Mutating a nanobody against a DUF4031 protein

The target is a DUF4031 domain-containing protein from Actinomycetota.

Target sequence: MSVYVDQLIDYGETARKRRLPDTRWCHLTADTRQELHRFAARIGLRRTWFQDPVVSGKPWPAKPGSPHARMWHYDLTPGKRAAAIRAGAIEITNTEMSAVMNKEGR

Starting nanobody, numbered sequentially along the chain: QVQLQESGGGLVAAGGSLRLSCAASGNTAFIYIMGWYRQAPGKERELVASITSDGGTNYADSVKGRFTISRDNAKNTVYLAMASLKPEDTAVYYCAAAPLFFLDDGVDFEKDANYWGQGTQVTVSS

The predicted pose of the binder on its target:
């Protein structure tokens, strides 16, 4: 029953073209969807910000059961990352996050 | 944070073959889609082929049946096998990549990518 945040990635000009509030983003995920959504609500994330690859994956929605389909998460700005850490999220590397997201059965 | 390094370009006679490689290094944990663009002199850059980490592929109509994209996820490397090359395939070929977690209304890999290589020249002589 754990919630994880990883390192910020700088999306640079792509983020500016999309008029995002910051160019740097990280991931928030958890061991289960229920844990993730409860935690996200506690730190002020809207449910509609949830990224579900089966529903909205790019360049096309992920096939159920594929590795891509397991990578559901929220994207966090630096401010929300700090809030997640204060609320008890475990800091991990991007490599460790990839391993969490690749766990079978997600 | 991600570097893309192309190799394998060069001069080849029409009807010949080449294999391009592109290795990704740096923070590669979430690179989902990789691919190749090309730009000939005086033309707009165009997507040639793309491949997702799940193995899904997309090809420009002009290269279908002649080019094959493949990917080694363990090495973070993408390959473009080009066969039956024509003079119109002459261009600078750019490796490109994008991460999986892009917000829904943003990046269409057919039009743009987050990470770009410096390009490798492919020249097909008559």
């Amino acid at each position: 029953m754990s919630v994880y945040v990883d390192q910020l990635i700088d999306y640079g000009e792509t983020a500016r073209k999309r008029r995002l509030p910051d160019t740097r983003w990280c991931h928030l995920t958890a061991d289960t969807r229920q844990e993730l959504h409860r935690f996200a609500a506690r730190i002020g994330l809207r449910r509609t910000w949830f990224q579900d690859p089966v529903v909205s994956g790019k360049p096309w929605p992920a096939k159920p059961g594929s590795p891509h389909a397991r990578m559901w998460h929220y994207d966090l700005t630096p401010g929300k990352r700090a809030a997640a850490i204060r609320a008890g999220a475990i800091e991990i590397t991007n490599t460790e996050m990839s391993a969490v997201m690749n766990k079978e059965g997600r | 944070q991600v570097q893309l390094q192309e190799s394998g370009g060069g001069l080849v006679a029409a009807g010949g073959s080449l294999r391009l490689s592109c290795a990704a290094s740096g923070n590669t944990a979430f690179i989902y889609i990789m691919g190749w663009y090309r730009q000939a002199p005086g033309k707009e850059r165009e997507l040639v082929a793309s491949i997702t980490s799940d193995g899904g592929t997309n090809y420009a109509d002009s290269v279908k049946g002649r080019f094959t994209i493949s990917r080694d996820n363990a090495k973070n490397t993408v390959y473009l096998a080009m066969a039956s090359l024509k003079p119109e395939d002459t261009a600078v070929y750019y490796c490109a990549a994008a991460p999986l977690f892009f917000l829904d209304d943003g990046v269409d890999f057919e039009k743009d990518a987050n990470y770009w290589g410096q390009g490798t020249q492919v020249t097909v002589s008559s």

All structures and binding outcomes here are computed predictions rather than measurements.

Trial 1 makes F30M in the nanobody's CDR1 and performs on par with the starting design in silico. F30 packs against target H27 and M71 and the helical residues N94, M97 and S98. Methionine keeps most of this, exchanging M71 for I9, while binder D54 loses its hydrogen bond to the backbone of target H68. A flexible hydrophobic chain apparently can stand in for the ring. The starting design remains the parent sequence, the running best on which each trial is built.

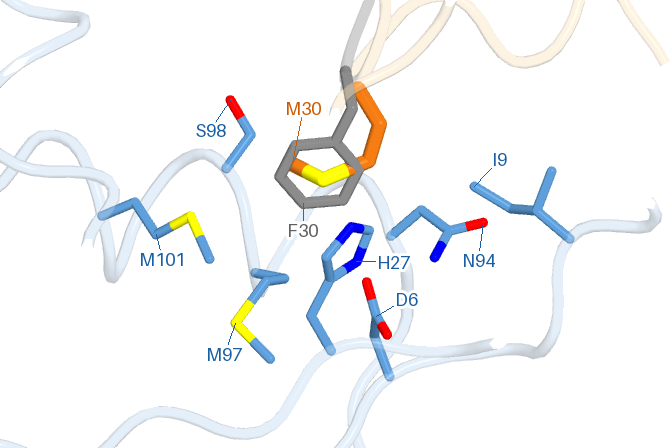
F30M among target I9, H27, N94, M97 and S98, with the old side chain gray, the new one orange and target residues blue. The close-ups each come from a single predicted structure, whose polar contacts are dashed; only those that persist from model to model count as bonds in the text.

Trial 2, D112E in CDR3, makes no appreciable difference in silico. The aspartate forms a salt bridge with target K17, whereas the longer glutamate only grazes T14, K17 and R18. Binder Q1 picks up packing on target D10. The salt bridge seems dispensable here, and the parent sequence stands.

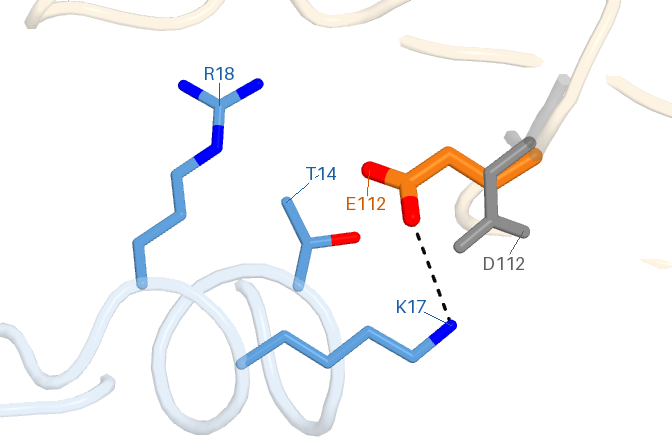
D112E beside target T14, K17 and R18.

Trial 3 introduces N58H in CDR2 and comes out level with the parent sequence in silico. Asparagine hardly reaches target W60, while histidine packs against it. Ring-to-ring contact is chemically reasonable, but it brings no predicted benefit and is not kept.

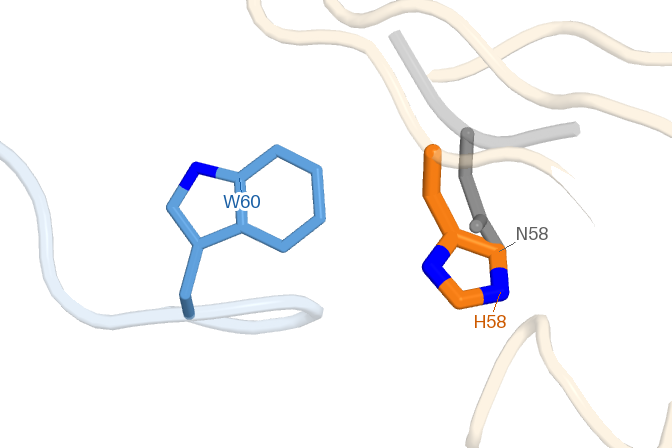
N58H next to target W60.

In trial 4, the CDR3 mutation D112Y roughly matches the parent sequence in silico. Tyrosine lacks the charge that pairs with target K17, and its placement is too uncertain to say what, if anything, replaces that salt bridge. D112 stays.

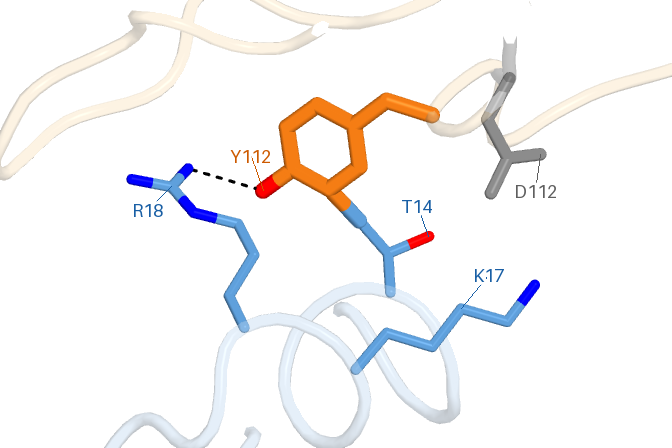
D112Y near target T14, K17 and R18.

Trial 5 combines F30I in CDR1 with L103F and G106P in CDR3, and underperforms in silico. In the parent sequence, F30 lies against the target's N94 helix, L103 packs on target L20 and hydrogen-bonds through its backbone to R18, and G106 brushes R18. The variant has no reliable pose. Branching, added bulk or a stiffened loop could each be responsible, and all three mutations are dropped.

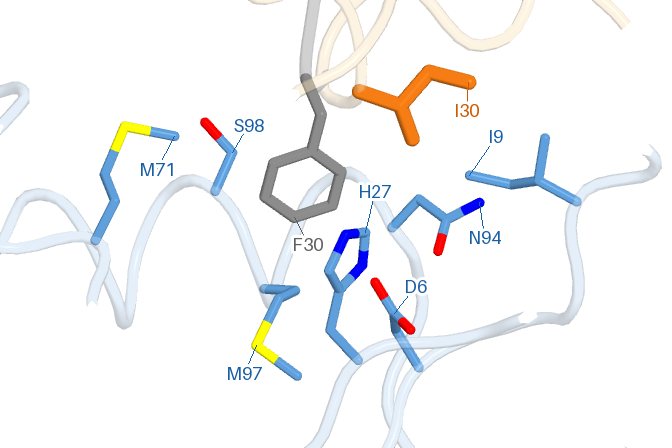
F30I amid target H27, M71, N94, M97 and S98.

With P99D in CDR3, trial 6 outperforms the parent sequence in silico. Proline only packs on target Y11, while aspartate keeps the packing and adds a hydrogen bond, a natural pairing for a carboxylate and a tyrosine. Elsewhere, binder D104 gains packing on target Q51 and a hydrogen bond to H73, and binder Q1 bonds to the backbone of target D10. Removing proline may also let the loop settle differently. P99D is carried forward.

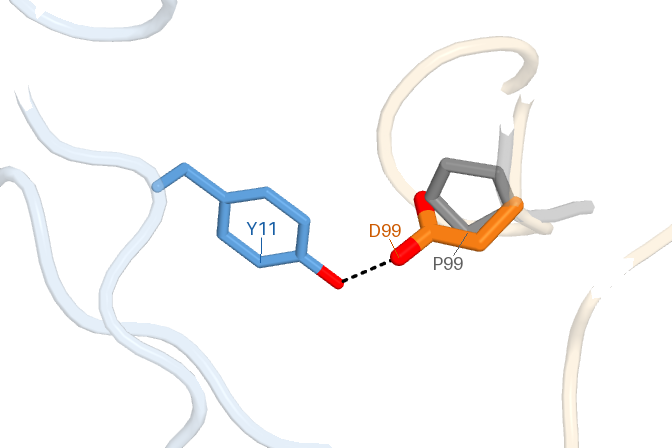
P99D alongside target Y11.

Trial 7 tests D112G in CDR3, which underperforms in silico and is discarded. Glycine gives up the salt bridge to target K17 and makes no lasting contact. Binder D99 also loses its hydrogen bond to target Y11, although binder D54 gains packing on target S66. Since glutamate and tyrosine are tolerated here in the earlier parent, added loop flexibility is a likelier explanation than lost charge alone.

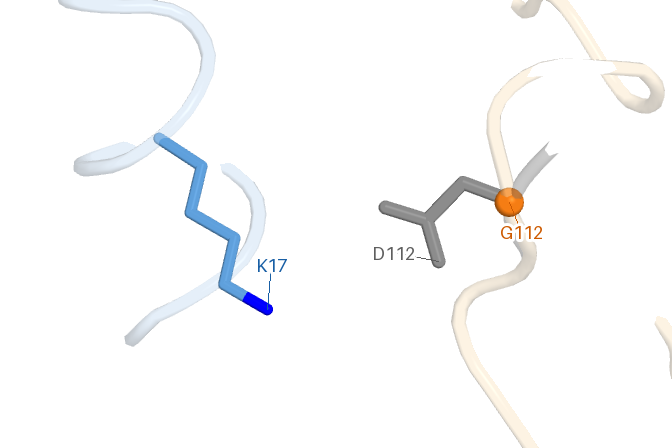
D112G near target K17.

The CDR3 mutation D99S, in trial 8, underperforms the parent sequence in silico. Serine still packs on target Y11 but makes no hydrogen bond to it. Binder A29 loses a backbone hydrogen bond to target S98, and binder L100 and F101 lose packing on target H73 and L20, respectively. A new backbone bond from binder G106 to target R18 does not compensate. Removing proline is evidently not enough, and aspartate, which stays, may help position the neighboring loop residues.

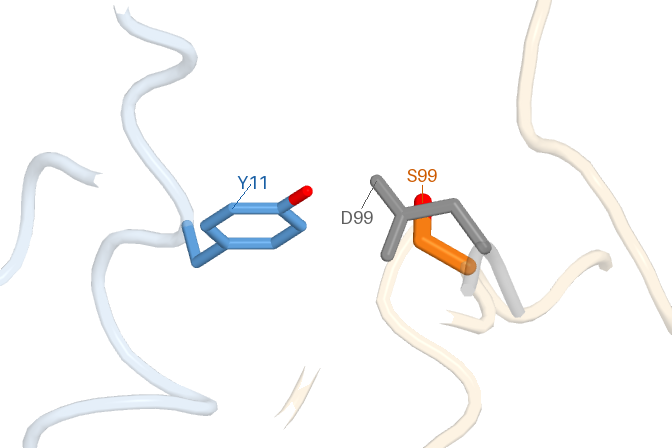
D99S beside target Y11.

Trial 9 is F101Y in CDR3, and in silico it underperforms. The phenylalanine packs among target Y11, L20, W25 and D75, a largely aromatic and hydrophobic setting. Tyrosine yields no trustworthy pose. Its hydroxyl may lack room or a suitable partner, though the contacts cannot establish this. F101 is retained.

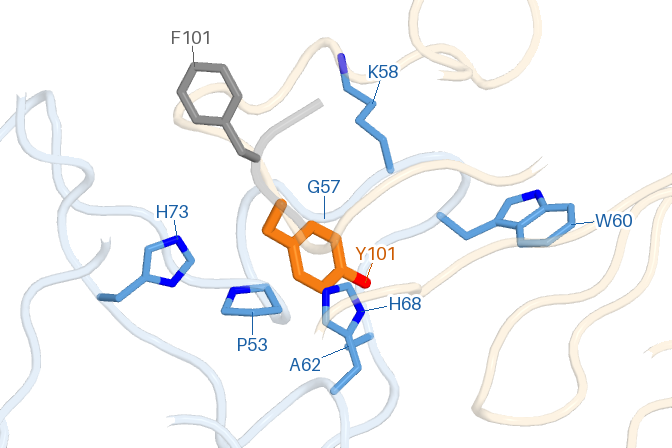
F101Y laid onto the earlier design's pose, with target residues including K58, W60, H68 and H73.

Trial 10 makes N58H in CDR2, now alongside D99, and ties with the parent sequence in silico. This time asparagine packs on target W60 and histidine has no stable contact, the reverse of trial 3. Contact from this position seems to matter little, and N58 stays.

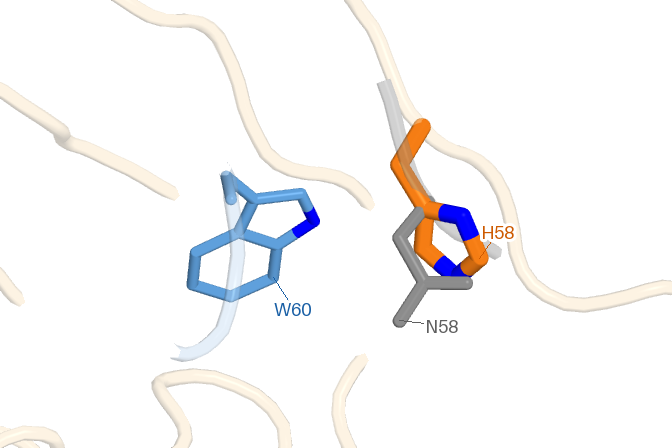
N58H and target W60.

In trial 11, L100N in CDR3 underperforms in silico. Leucine packs against target M71 and H73, and the asparagine variant cannot be placed with confidence. A polar amide is probably a poor substitute against a methionine and a histidine ring. The mutation is rejected.

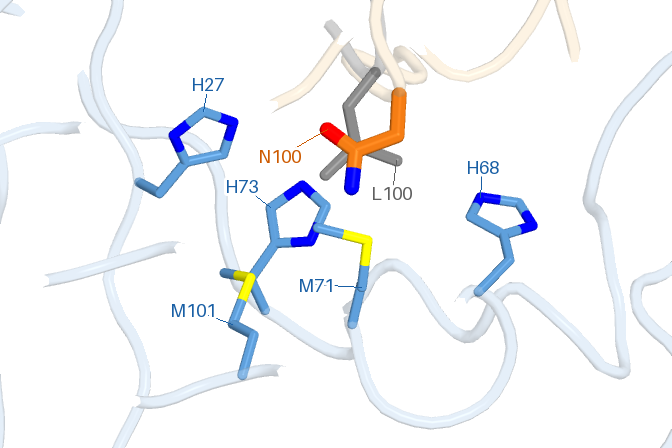
L100N near target H68, M71, H73 and M101.

Trial 12 places Y32Q in CDR1 and outperforms the parent sequence in silico. Tyrosine both packs on and hydrogen-bonds to target H68, while glutamine keeps only the packing. Binder N27 and F30 gain contact with target I9, and binder F101 with target T14. Meanwhile, binder T52 leaves target P59, and binder D99 loses both its packing and its hydrogen bond with target Y11. The smaller side chain may let the loops seat better overall, so the D99 bond is not a requirement in this setting. Y32Q joins the parent sequence.

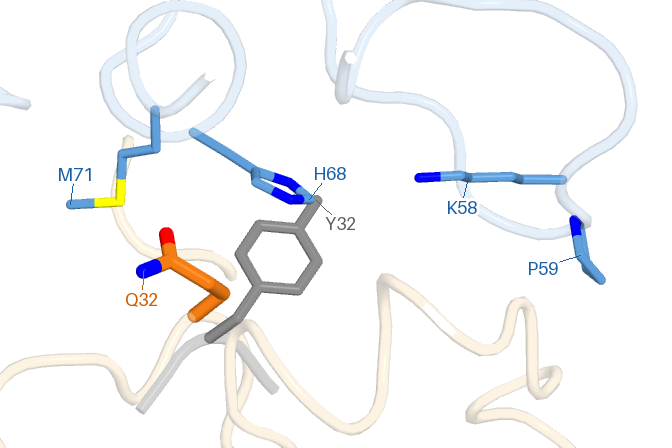
Y32Q with target K58, P59, H68 and M71.

S53L in CDR2, the mutation of trial 13, underperforms in silico. Serine only skims target P67 and H68, whereas leucine packs on P67. However, binder N27 loses target I9, and binder F101 loses target T14 and A15. The added bulk may shift the nanobody, buying a local contact at the expense of distant ones. S53 is kept.

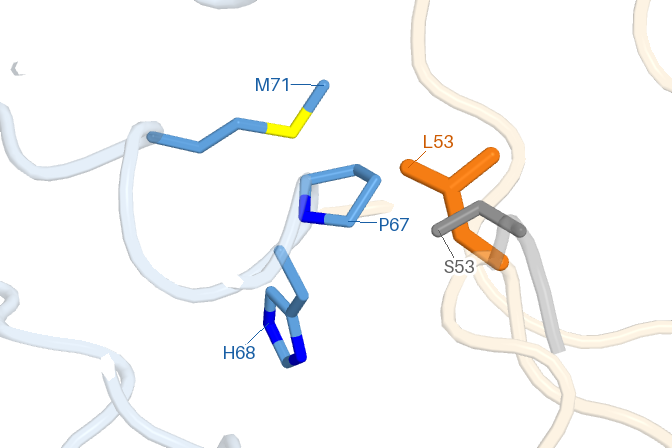
S53L beside target P67, H68 and M71.

Trial 14 changes CDR1 by F30Y and underperforms the parent sequence in silico. Tyrosine preserves packing on target I9, H27, N94 and M97, and adds hydrogen bonds to D6 and the N94 backbone. It loses target S98, however, and binder N27 loses its hydrogen bond to target N94. The new bonds may not repay the cost of burying a hydroxyl and displacing the loop, which fits the earlier tolerance of nonpolar methionine. F30 remains.

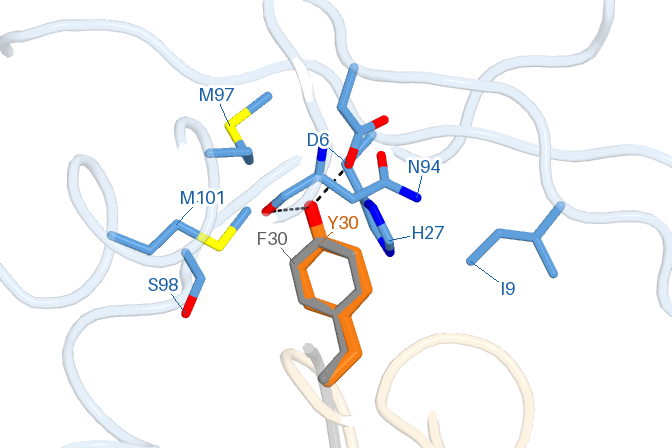
F30Y among target D6, I9, H27, N94, M97 and S98.

Trial 15, L100V in CDR3, underperforms by a wide margin in silico. Leucine packs on target M71, H73 and M101, but the shorter valine merely brushes H68. Binder Q1, N27 and A29 also lose contacts with target D10, I9 and S98, respectively. Packing gained by binder T52, N58 and D99 on target P59, W60 and Y11 does not make up for this. Hydrophobicity without reach appears insufficient, and the mutation is dropped.

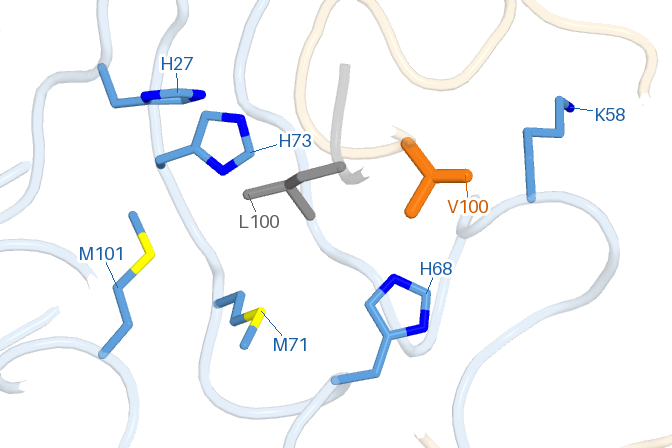
L100V with target H68, M71, H73 and M101.

Trial 16 brings together S53G and D54E in CDR2 and F109H in CDR3, and the combination heavily underperforms in silico. Beforehand, S53 lightly touches target P67 and H68, D54 packs on target S66, and F109 has no consistent contact. No dependable pose emerges for the variant, so the contacts do not explain the decline or single out a mutation. None is kept.

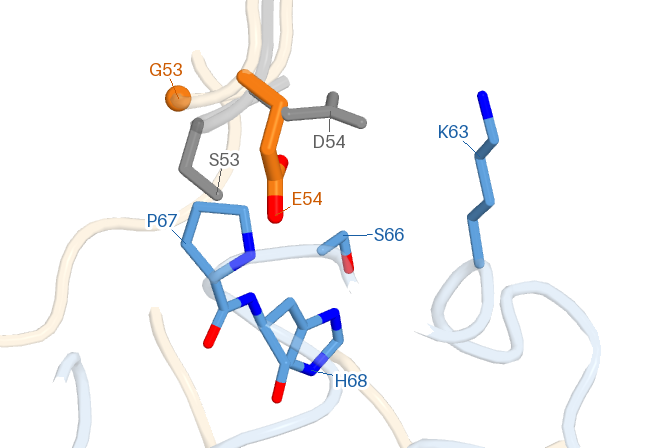
D54E and S53G laid onto the earlier design's pose, near target K63, S66, P67 and H68.

For trial 17 the mutation is L100I in CDR3, which underperforms in silico. Isoleucine holds target M71 and H73 but misses M101, and binder F101 loses target T14 and A15. Hydrogen bonds return from binder D54 to target S66 and the H68 backbone, and from binder D99 to target Y11, without rescuing the result. Together with asparagine and valine, this suggests that the site needs both nonpolar character and leucine's shape, branching farther from the backbone. L100 stays.

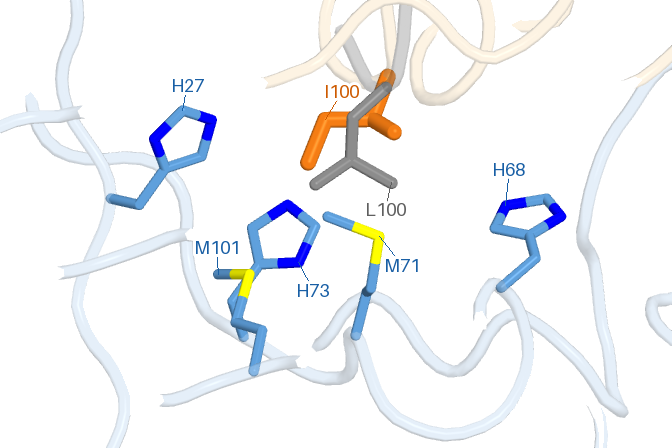
L100I with target H27, M71, H73 and M101.

Trial 18 combines S50N in CDR2 with G106I and F109L in CDR3, and outperforms the parent sequence in silico. Neither serine nor asparagine at position 50 has a steady target contact. G106 only grazes target K58 and P59, while isoleucine packs on P59. Leucine at 109 packs on target W60, where phenylalanine had no stable contact. Binder N27 loses its packing on target I9. Aliphatic side chains suit proline and tryptophan rings and plausibly explain the gain, but no mutation is tested alone. All three are carried forward.

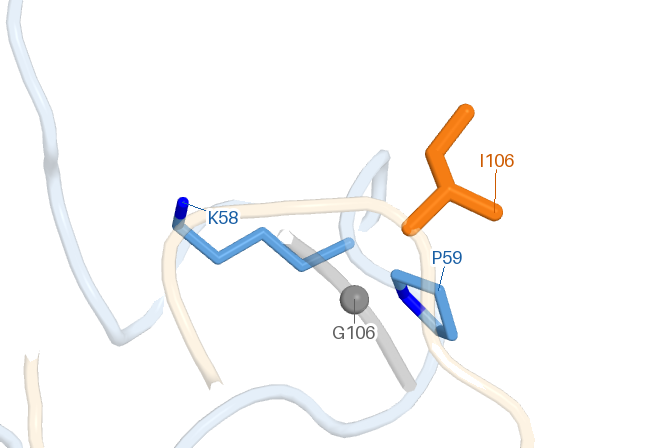
G106I beside target K58 and P59.

The best design overall is that of trial 18, carrying Y32Q, S50N, P99D, G106I and F109L. It far outperforms the starting design in silico, and its interface is predicted with moderate confidence.

Final sequence: QVQLQESGGGLVAAGGSLRLSCAASGNTAFIQIMGWYRQAPGKERELVANITSDGGTNYADSVKGRFTISRDNAKNTVYLAMASLKPEDTAVYYCAAADLFFLDDIVDLEKDANYWGQGTQVTVSS

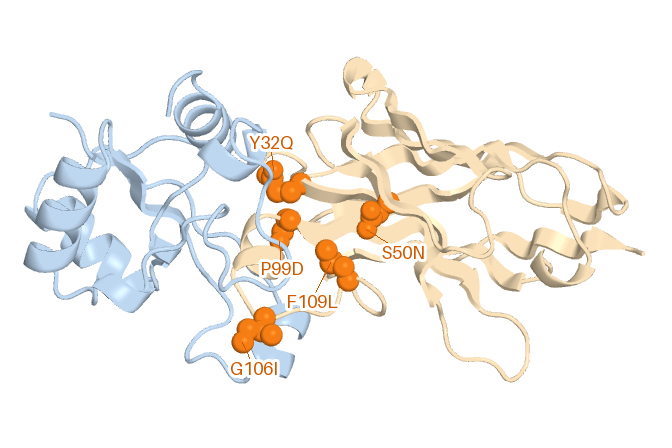
The final complex, with the target pale blue, the binder pale orange and side chains that differ from the start as orange spheres.

Against this target, the predictions favor well-fitted hydrophobic side chains at binder positions 30, 100 and 101. Position 30 suits phenylalanine, or methionine as tested in the starting design, against target I9, H27 and the N94 helix. Position 100 prefers leucine against target M71 and H73, and position 101 prefers phenylalanine among target Y11, T14, R18, L20 and W25. Isoleucine at 106 and leucine at 109 extend the packing to target P59 and W60, although their support comes only as a group with N50.

Around this core, the predictions favor glutamine over tyrosine at 32, beside target H68, and aspartate over proline or serine at 99. Polar contacts in the final model include binder N27 to target N94, binder D105 to target R18, and binder D104 to target H73, though D104 also sits close to the like charge of target D75. The predictions argue against ring hydroxyls at 30 or 101, polar or beta-branched residues at 100, leucine at 53 and glycine at 112. They also disfavor trading established packing for extra hydrogen bonds.